# Editing a nanobody against a bacterial Fe2OG dioxygenase

The target is a bacterial protein with an Fe2OG dioxygenase domain, a fold typically dependent on iron and 2-oxoglutarate. The site covers its N-terminal tail and adjoining strand, plus nearby helices and loops.

Target sequence: MQTPAIYLKPDFLPASDELFKRLKKEVIWDERMRARKTASFGVAYDYSQISYAETEMPEFLQVICKDIENELGFLPNNCLLNFYLDGHSSMGFHSDSTDELAEGSGVAIVSLGSLRHIAYRSKEDKNQEYFYPLPAGGLLYMSASIQEEWLHAIPKEPGAGERISLTFRKIVKKA

Starting nanobody: QVQLQESGGGLVQAGGSLRLSCAASGNERGFALMGWYRQAPGKEREFVAAISRSGSANYADSVKGRFTISRDNAKNTVYLQMNSLKPEDTAVYYCASGAWDYWGQGTQVTVSS

The predicted pose of the binder on its target:
């Protein structure tokens, strides 16, 4: 099979505009990255350490976690937010680590705000690239197995407005 | 491990109907999201339909109104009812589960004019 086996549901989260405005106003954003602002809720994610003291996930994100469980069959315990301020904000081609993911789960991304595209590039054939829209309120899911064969990116997109992505994972302790 | 077995493919005249079945066995966690993809010769694999364990369905635009996905959780079986079939629906149809970690071997659907 030549295309990435992702799952897209464009009408996943109703009333996404209200959530976008709320997050933009209420989240305390980490601004150390140049390309985008970030925030994280729930179990620690960004290195091998797992914080024993659980970070509270806000109730409105917990509702989305339950919606993801109903759709995909795993209950996320972490949400990494990325705030793209305009079309020059981007995320370069990479693959996510799967070492900390619960078995049978992957990466679920809910998009808010301006439409952007996700690009996939085959690790085996650099000329195989695919682009998919990420509309407001939409869900994209990537299984762990996709990370072995594909790089993905949020390319620069001149003229695009503000976007927040909610990247949900189920994180488990590493041995 | 999840194993998937498709059935119900075949030859049908345009305008006709077929019902595909996919029986799943193995790890029950892999049955939360199940769906169908198809691939015609020389073309890329494309999404057809998916259904969650709770029955929430999602369809590709090209099949909306003609195809219906359903599931029987007691039998761990997903179905694709295909009505008003067109020659462009000719493809190998693949069942997928475990949020696309598991795939069946495929069943041929051929729609003659």
């Amino acid at each position: 099979m030549q295309t990435p086996a992702i799952y897209l549901k464009p009408d996943f989260l109703p009333a996404s505009d209200e959530l976008f405005k709320r997050l933009k106003k209420e989240v305390i954003w980490d601004e150390r990255m140049r390309a985008r602002k970030t925030a994280s809720f729930g179990v620690a994610y960004d290195y091998s350490q797992i914080s024993y003291a659980e970070t509270e996930m806000p109730e409105f994100l917990q509702v989305i976690c339950k919606d993801i469980e109903n759709e995909l069959g795993f209950l996320p315990n972490n949400c990494l937010l990325n705030f793209y301020l305009d079309g020059h904000s981007s995320m370069g081609f990479h693959s996510d680590s799967t070492d900390e993911l619960a078995e049978g789960s992957g990466v679920a991304i809910v998009s808010l705000g301006s439409l952007r595209h996700i690009a996939y590039r085959s690790k085996e054939d650099k000329n195989q690239e695919y682009f998919y829209p990420l509309p407001a309120g939409g869900l994209l899911y990537m299984s762990a197995s996709i990370q072995e064969e594909w790089l993905h990116a949020i390319p620069k997109e001149p003229g695009a407005g503000e976007r927040i992505s909610l990247t949900f994972r189920k994180i488990v302790k590493k041995a | 491990q999840v194993q998937l077995q498709e059935s119900g493919g075949g030859l049908v005249q345009a305008g006709g109907s077929l019902r595909l079945s996919c029986a799943a066995s193995g790890n029950e966690r892999g049955f939360a999201l199940m769906g169908w993809y198809r691939q015609a010769p020389g073309k890329e694999r494309e999404f057809v339909a998916a259904i969650s364990r709770s029955g929430s369905a999602n369809y590709a635009d090209s099949v909306k109104g003609r195809f219906t996905i359903s599931r029987d959780n007691a039998k761990n079986t997903v179905y694709l009812q295909m009505n008003s079939l067109k020659p462009e629906d000719t493809a190998v149809y693949y069942c997928a589960s475990g949020a696309w970690d598991y795939w069946g071997q495929g069943t041929q659907v051929t729609v003659s004019s």

Numbering is sequential along each chain, with no antibody scheme applied. All structures and binding effects here are computed, so experiments might disagree. Each mutant is built on, and compared with, the best design so far: the incumbent.

## Binder loops along the N-terminal strand

The N58M variant probably binds worse. In CDR2, N58 rests against target Y7 and hydrogen-bonds to the backbone of target L8. Methionine keeps only the packing, and the binder shifts, gaining contacts with target E71, L72 and Y141 but losing framework Y37's bond to the target I6 backbone. The polar losses may outweigh the gains here.

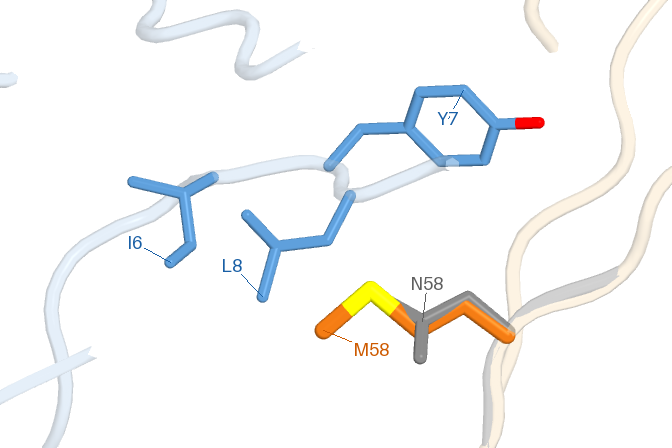
N58M beside target I6, Y7 and L8, with the old binder overlaid on the new pose (old side chain gray, new orange, target blue). The close-ups each come from a single predicted structure, whose polar contacts are dashed; the text goes by what most predictions agree on, which may be fewer bonds.

R29L+L33F, both in CDR1, loses much of its predicted affinity. R29 only grazes target E103 and G104, while L33 lies against target Y7. The mutant has no reliable pose. Phenylalanine might crowd the tyrosine, but the edits can't be separated.

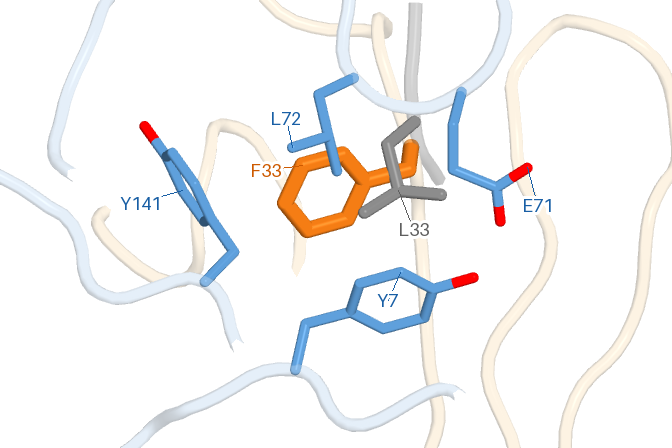
L33F with target Y7, E71, L72 and Y141.

With W100A, modelled binding drops sharply. This CDR3 tryptophan covers target A5, I6 and Y7 and hydrogen-bonds to the I6 backbone. Alanine leaves no convincing docking, suggesting that this arrangement of the interface depends on the large ring.

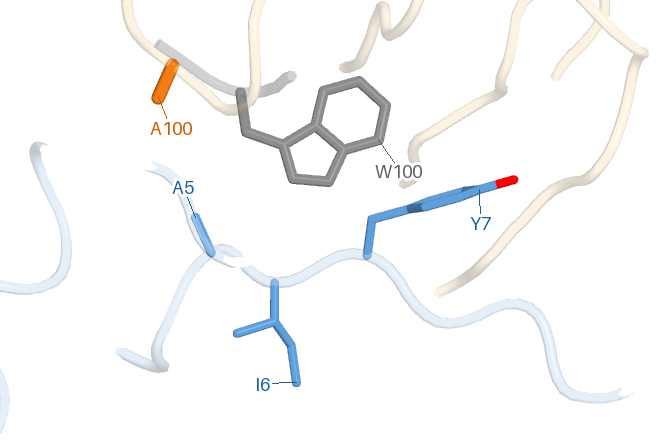
W100A with target A5, I6 and Y7.

Next is A50V+S56R+D101S, and the prediction is a steep decline. In CDR2, A50 touches target Y7 and S56 hydrogen-bonds to target K9. In CDR3, D101 bonds to target S143 and S145. No dependable pose remains. Arginine beside lysine, added bulk near the tyrosine or the missing carboxylate could each contribute.

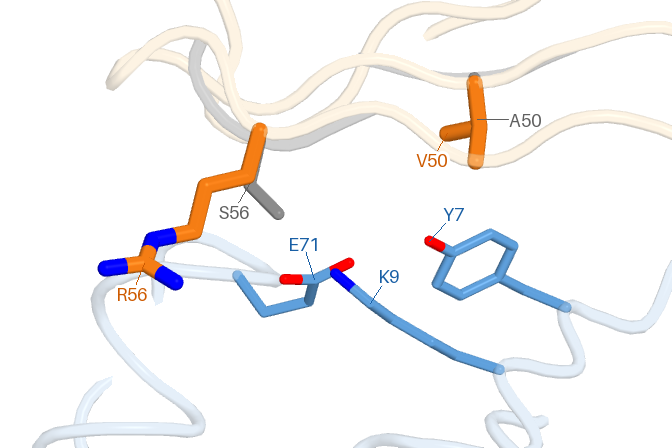
S56R and A50V, overlaid on the earlier pose, with target Y7, K9 and E71.

W100G+D101S probably binds far worse. It removes both the ring covering the target strand and the carboxylate engaging the target serines, and no clear binding mode emerges. That fits W100A, but says little about D101 alone.

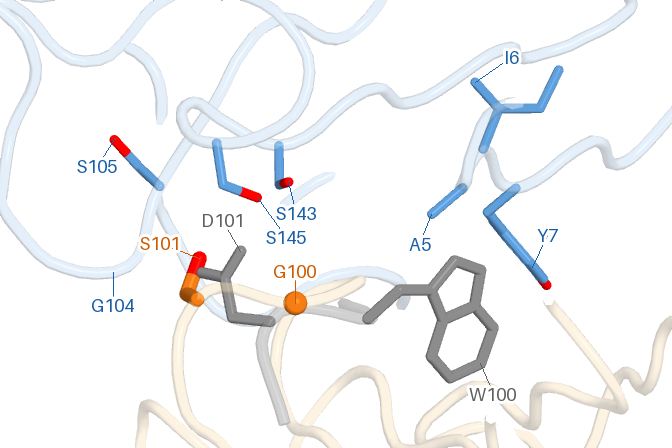
W100G and D101S with target A5, I6, Y7, G104, S105, S143 and S145.

## The CDR1 and CDR2 edges

G30L+A57T gains predicted affinity and becomes the incumbent. In CDR1, G30 has no stable contact, whereas leucine just reaches target G104. CDR2 position 57 brushes target K9 before and after. Such faint contacts don't explain the gain.

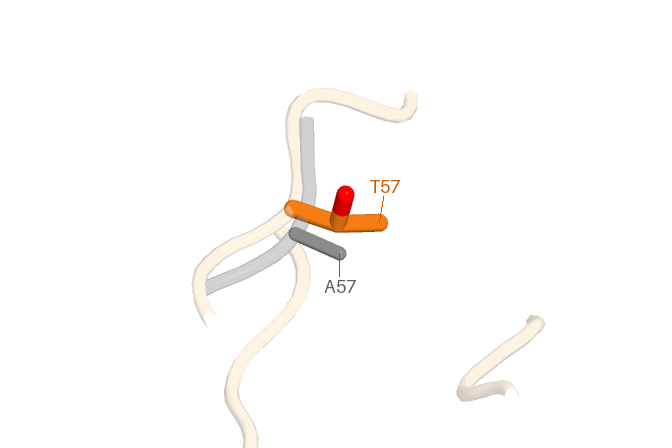
A57T, with no target residue near enough to draw.

With S54A+T57S+N58Q, all in CDR2, binding drops in the model. Position 54 still skims target N70, while 57 loses its light touch on target K9. Glutamine keeps N58's bond to the target L8 backbone, but not its bond to target Y7 or its packing on Y7 and K9. Binder F47 also leaves that tyrosine, and binder R29 ends up near the like-charged target K170. A looser hold on the strand is one plausible cause.

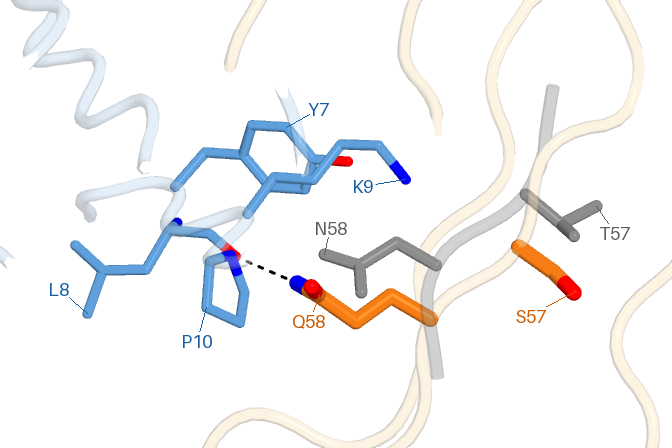
N58Q and T57S with target Y7, L8, K9 and P10.

The next edit is L30W, and the computed outcome is an improvement. Where leucine barely reaches target G104, tryptophan packs against it. Glycine leaves the backbone exposed, which likely suits a broad, flat ring. W30 joins the incumbent.

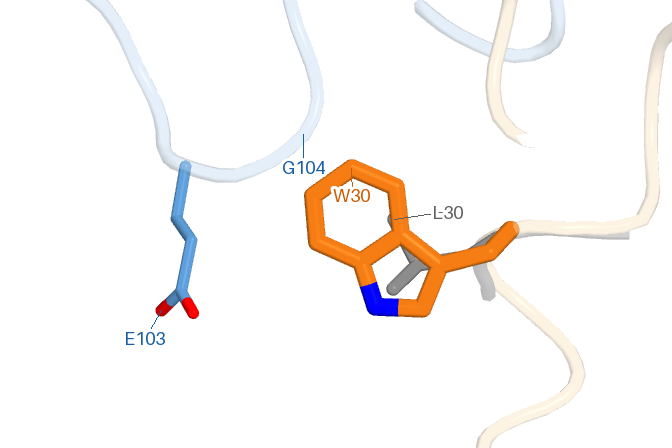
L30W with target E103 and G104.

## Around target Y7 and the neighbouring helix

R29H+N58Y+W100I probably binds much worse. In the incumbent, R29 forms a salt bridge with target E103, N58 bonds to target Y7 and L8, and W100 covers the strand. Disturbing all of these leaves no trustworthy pose, and no single edit can be blamed.

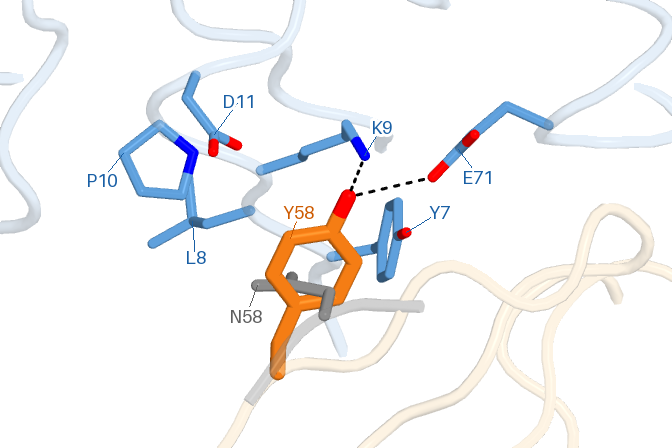
N58Y with target Y7, L8, K9, P10, D11 and E71.

S54T+N58M+W100A gains affinity in the prediction and takes over as incumbent. S54 only grazes target N70, but threonine packs against and hydrogen-bonds to target E71. M58 trades asparagine's hydrogen bonds for packing on target Y7 and L8. A100 has just faint contact with target M1, A5 and S145.

The binder also shifts: its A32 meets target L72, its L33 meets target Y141, and its Y37 moves from target I6 to M1, while the R29 salt bridge goes. N58M and W100A each hurt alone in the starting design, so their effects seem to depend on context. Perhaps the shifted pose needs the tryptophan less, though no mutant isolates the cause.

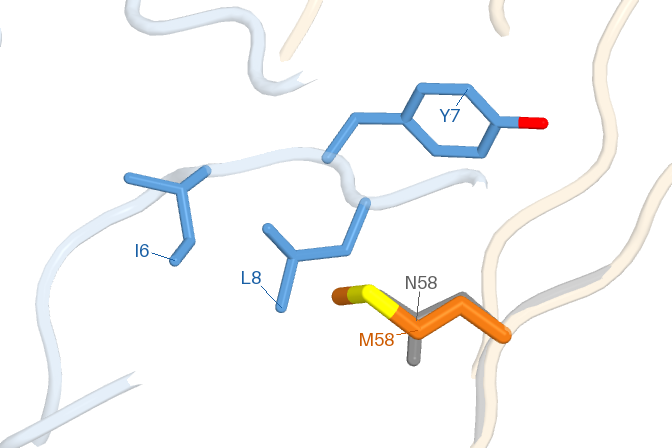
N58M with target I6, Y7 and L8, the old binder overlaid on the new pose.

With A99M, modelled binding rises, and the edit is kept. In CDR3, A99 touches target Y141, whereas methionine lies across target A5, I6 and Y7. That is the patch W100 used to cover, so the flexible hydrophobic chain plausibly takes over its packing role.

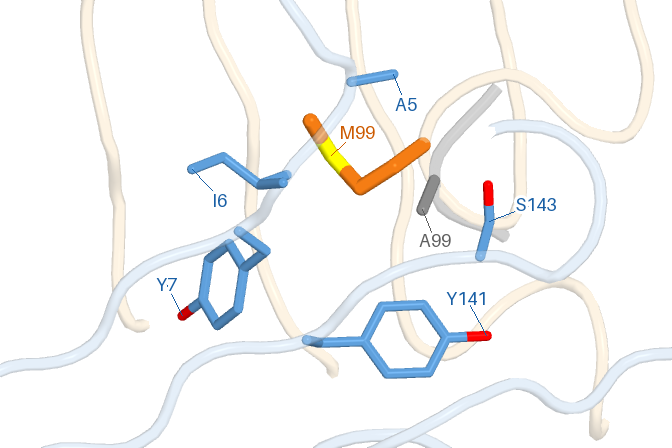
A99M with target A5, I6, Y7, Y141 and S143.

For L33V+T54E+M58Y, the predicted outcome is a large decline. L33 contacts target Y7 and Y141, T54 bonds to target E71, and M58 lies along target Y7 and L8. The mutant finds no convincing pose. Valine may be too short, glutamate may repel E71, and tyrosine may be too bulky.

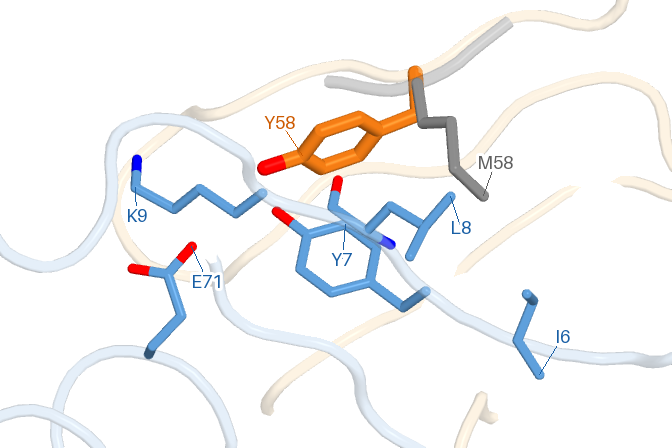
M58Y, overlaid on the earlier pose, with target I6, Y7, L8, K9 and E71.

## The interface core and rim

The F31L variant probably binds about equally, so the incumbent stays. Neither side chain at this CDR1 position makes lasting target contact, which fits the result.

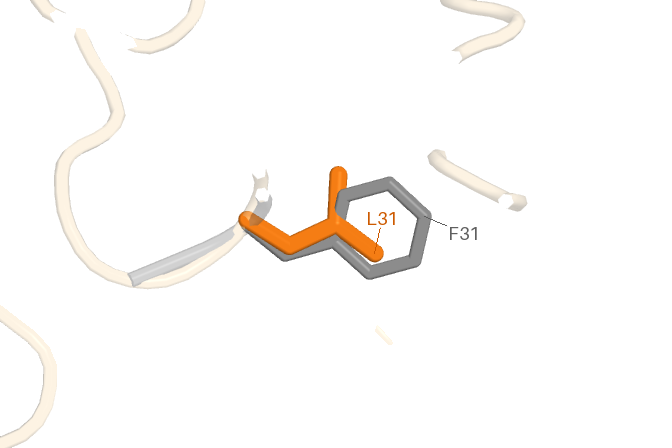
F31L, with no target residue near enough to draw.

A50F loses predicted affinity. Alanine now only brushes target Y7, and the much larger phenylalanine merely brushes target I6 and Y7. Binder M99 picks up target Y141 and S143, while framework E44 loses target M1. The ring may disturb its neighbours without packing well itself.

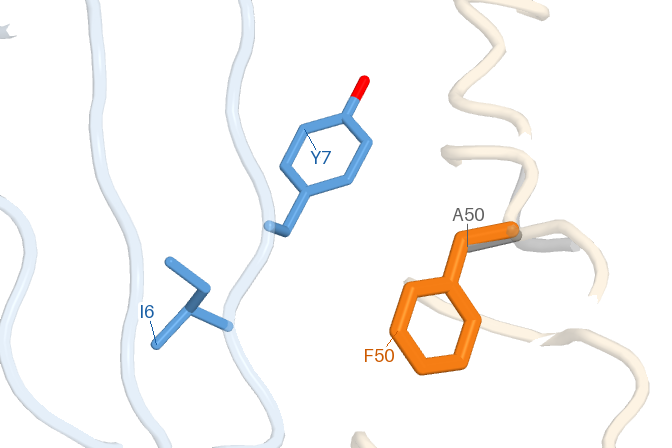
A50F with target I6 and Y7.

With S56M+Y102H, computed binding falls steeply. S56 hydrogen-bonds to target Y7 and K9, but methionine only packs on K9. In CDR3, Y102 bonds to target E103, while histidine makes no persistent contact. Binder R53 also loses its backbone bond with target E71, although framework E46 gains contact with target Q2. Losing polar anchors likely matters, but either edit could dominate.

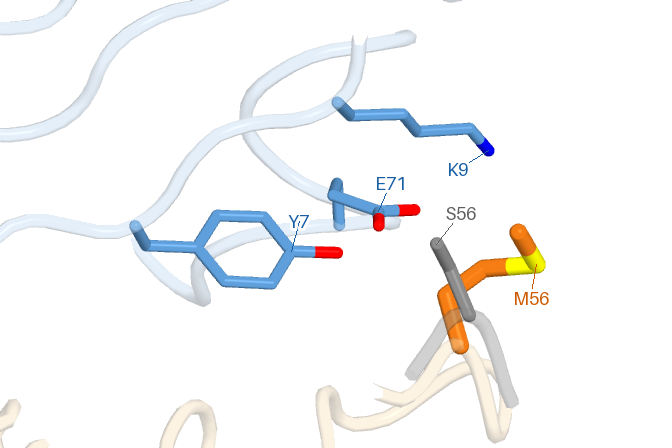
S56M with target Y7, K9 and E71.

## What the target wants

The best design overall carries G30W+S54T+A57T+N58M+A99M+W100A and is predicted to bind far better than the start, with a confidently modelled interface.

Final nanobody: QVQLQESGGGLVQAGGSLRLSCAASGNERWFALMGWYRQAPGKEREFVAAISRTGSTMYADSVKGRFTISRDNAKNTVYLQMNSLKPEDTAVYYCASGMADYWGQGTQVTVSS

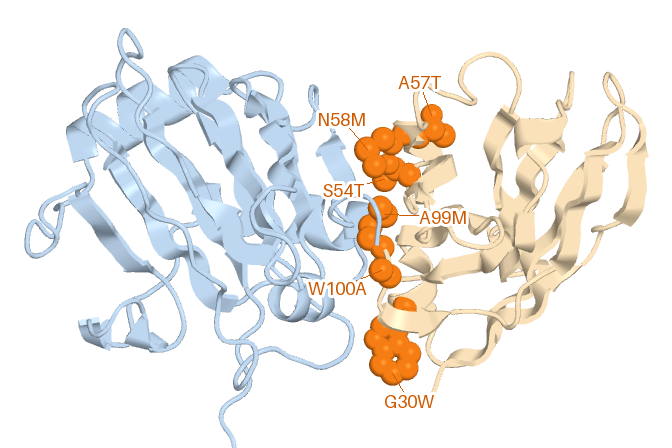
The final complex, with the target pale blue, the binder pale orange and side chains that differ from the start as orange spheres.

The predictions favor hydrophobic cover over target A5 through L8, centred on Y7. Binder L33, M58 and M99 supply it, with W100 filling much of that role in the starting pose. A broad aromatic at binder position 30 suits target G104, and framework residues pack around target M1.

Around that core, the models favor small hydroxyl side chains: binder S52 and T54 at target E71, and binder S56 at target Y7 and K9. Binder D101 offers a carboxylate to target S143 and S145, and binder Y102 a hydroxyl to target E103, though none of these polar residues is tested alone.

The predictions argue against a bulky ring at binder position 50, and against removing W100 without compensating edits. More tentatively, avoid placing like charges beside target K9 or E71, or tyrosine at binder position 58.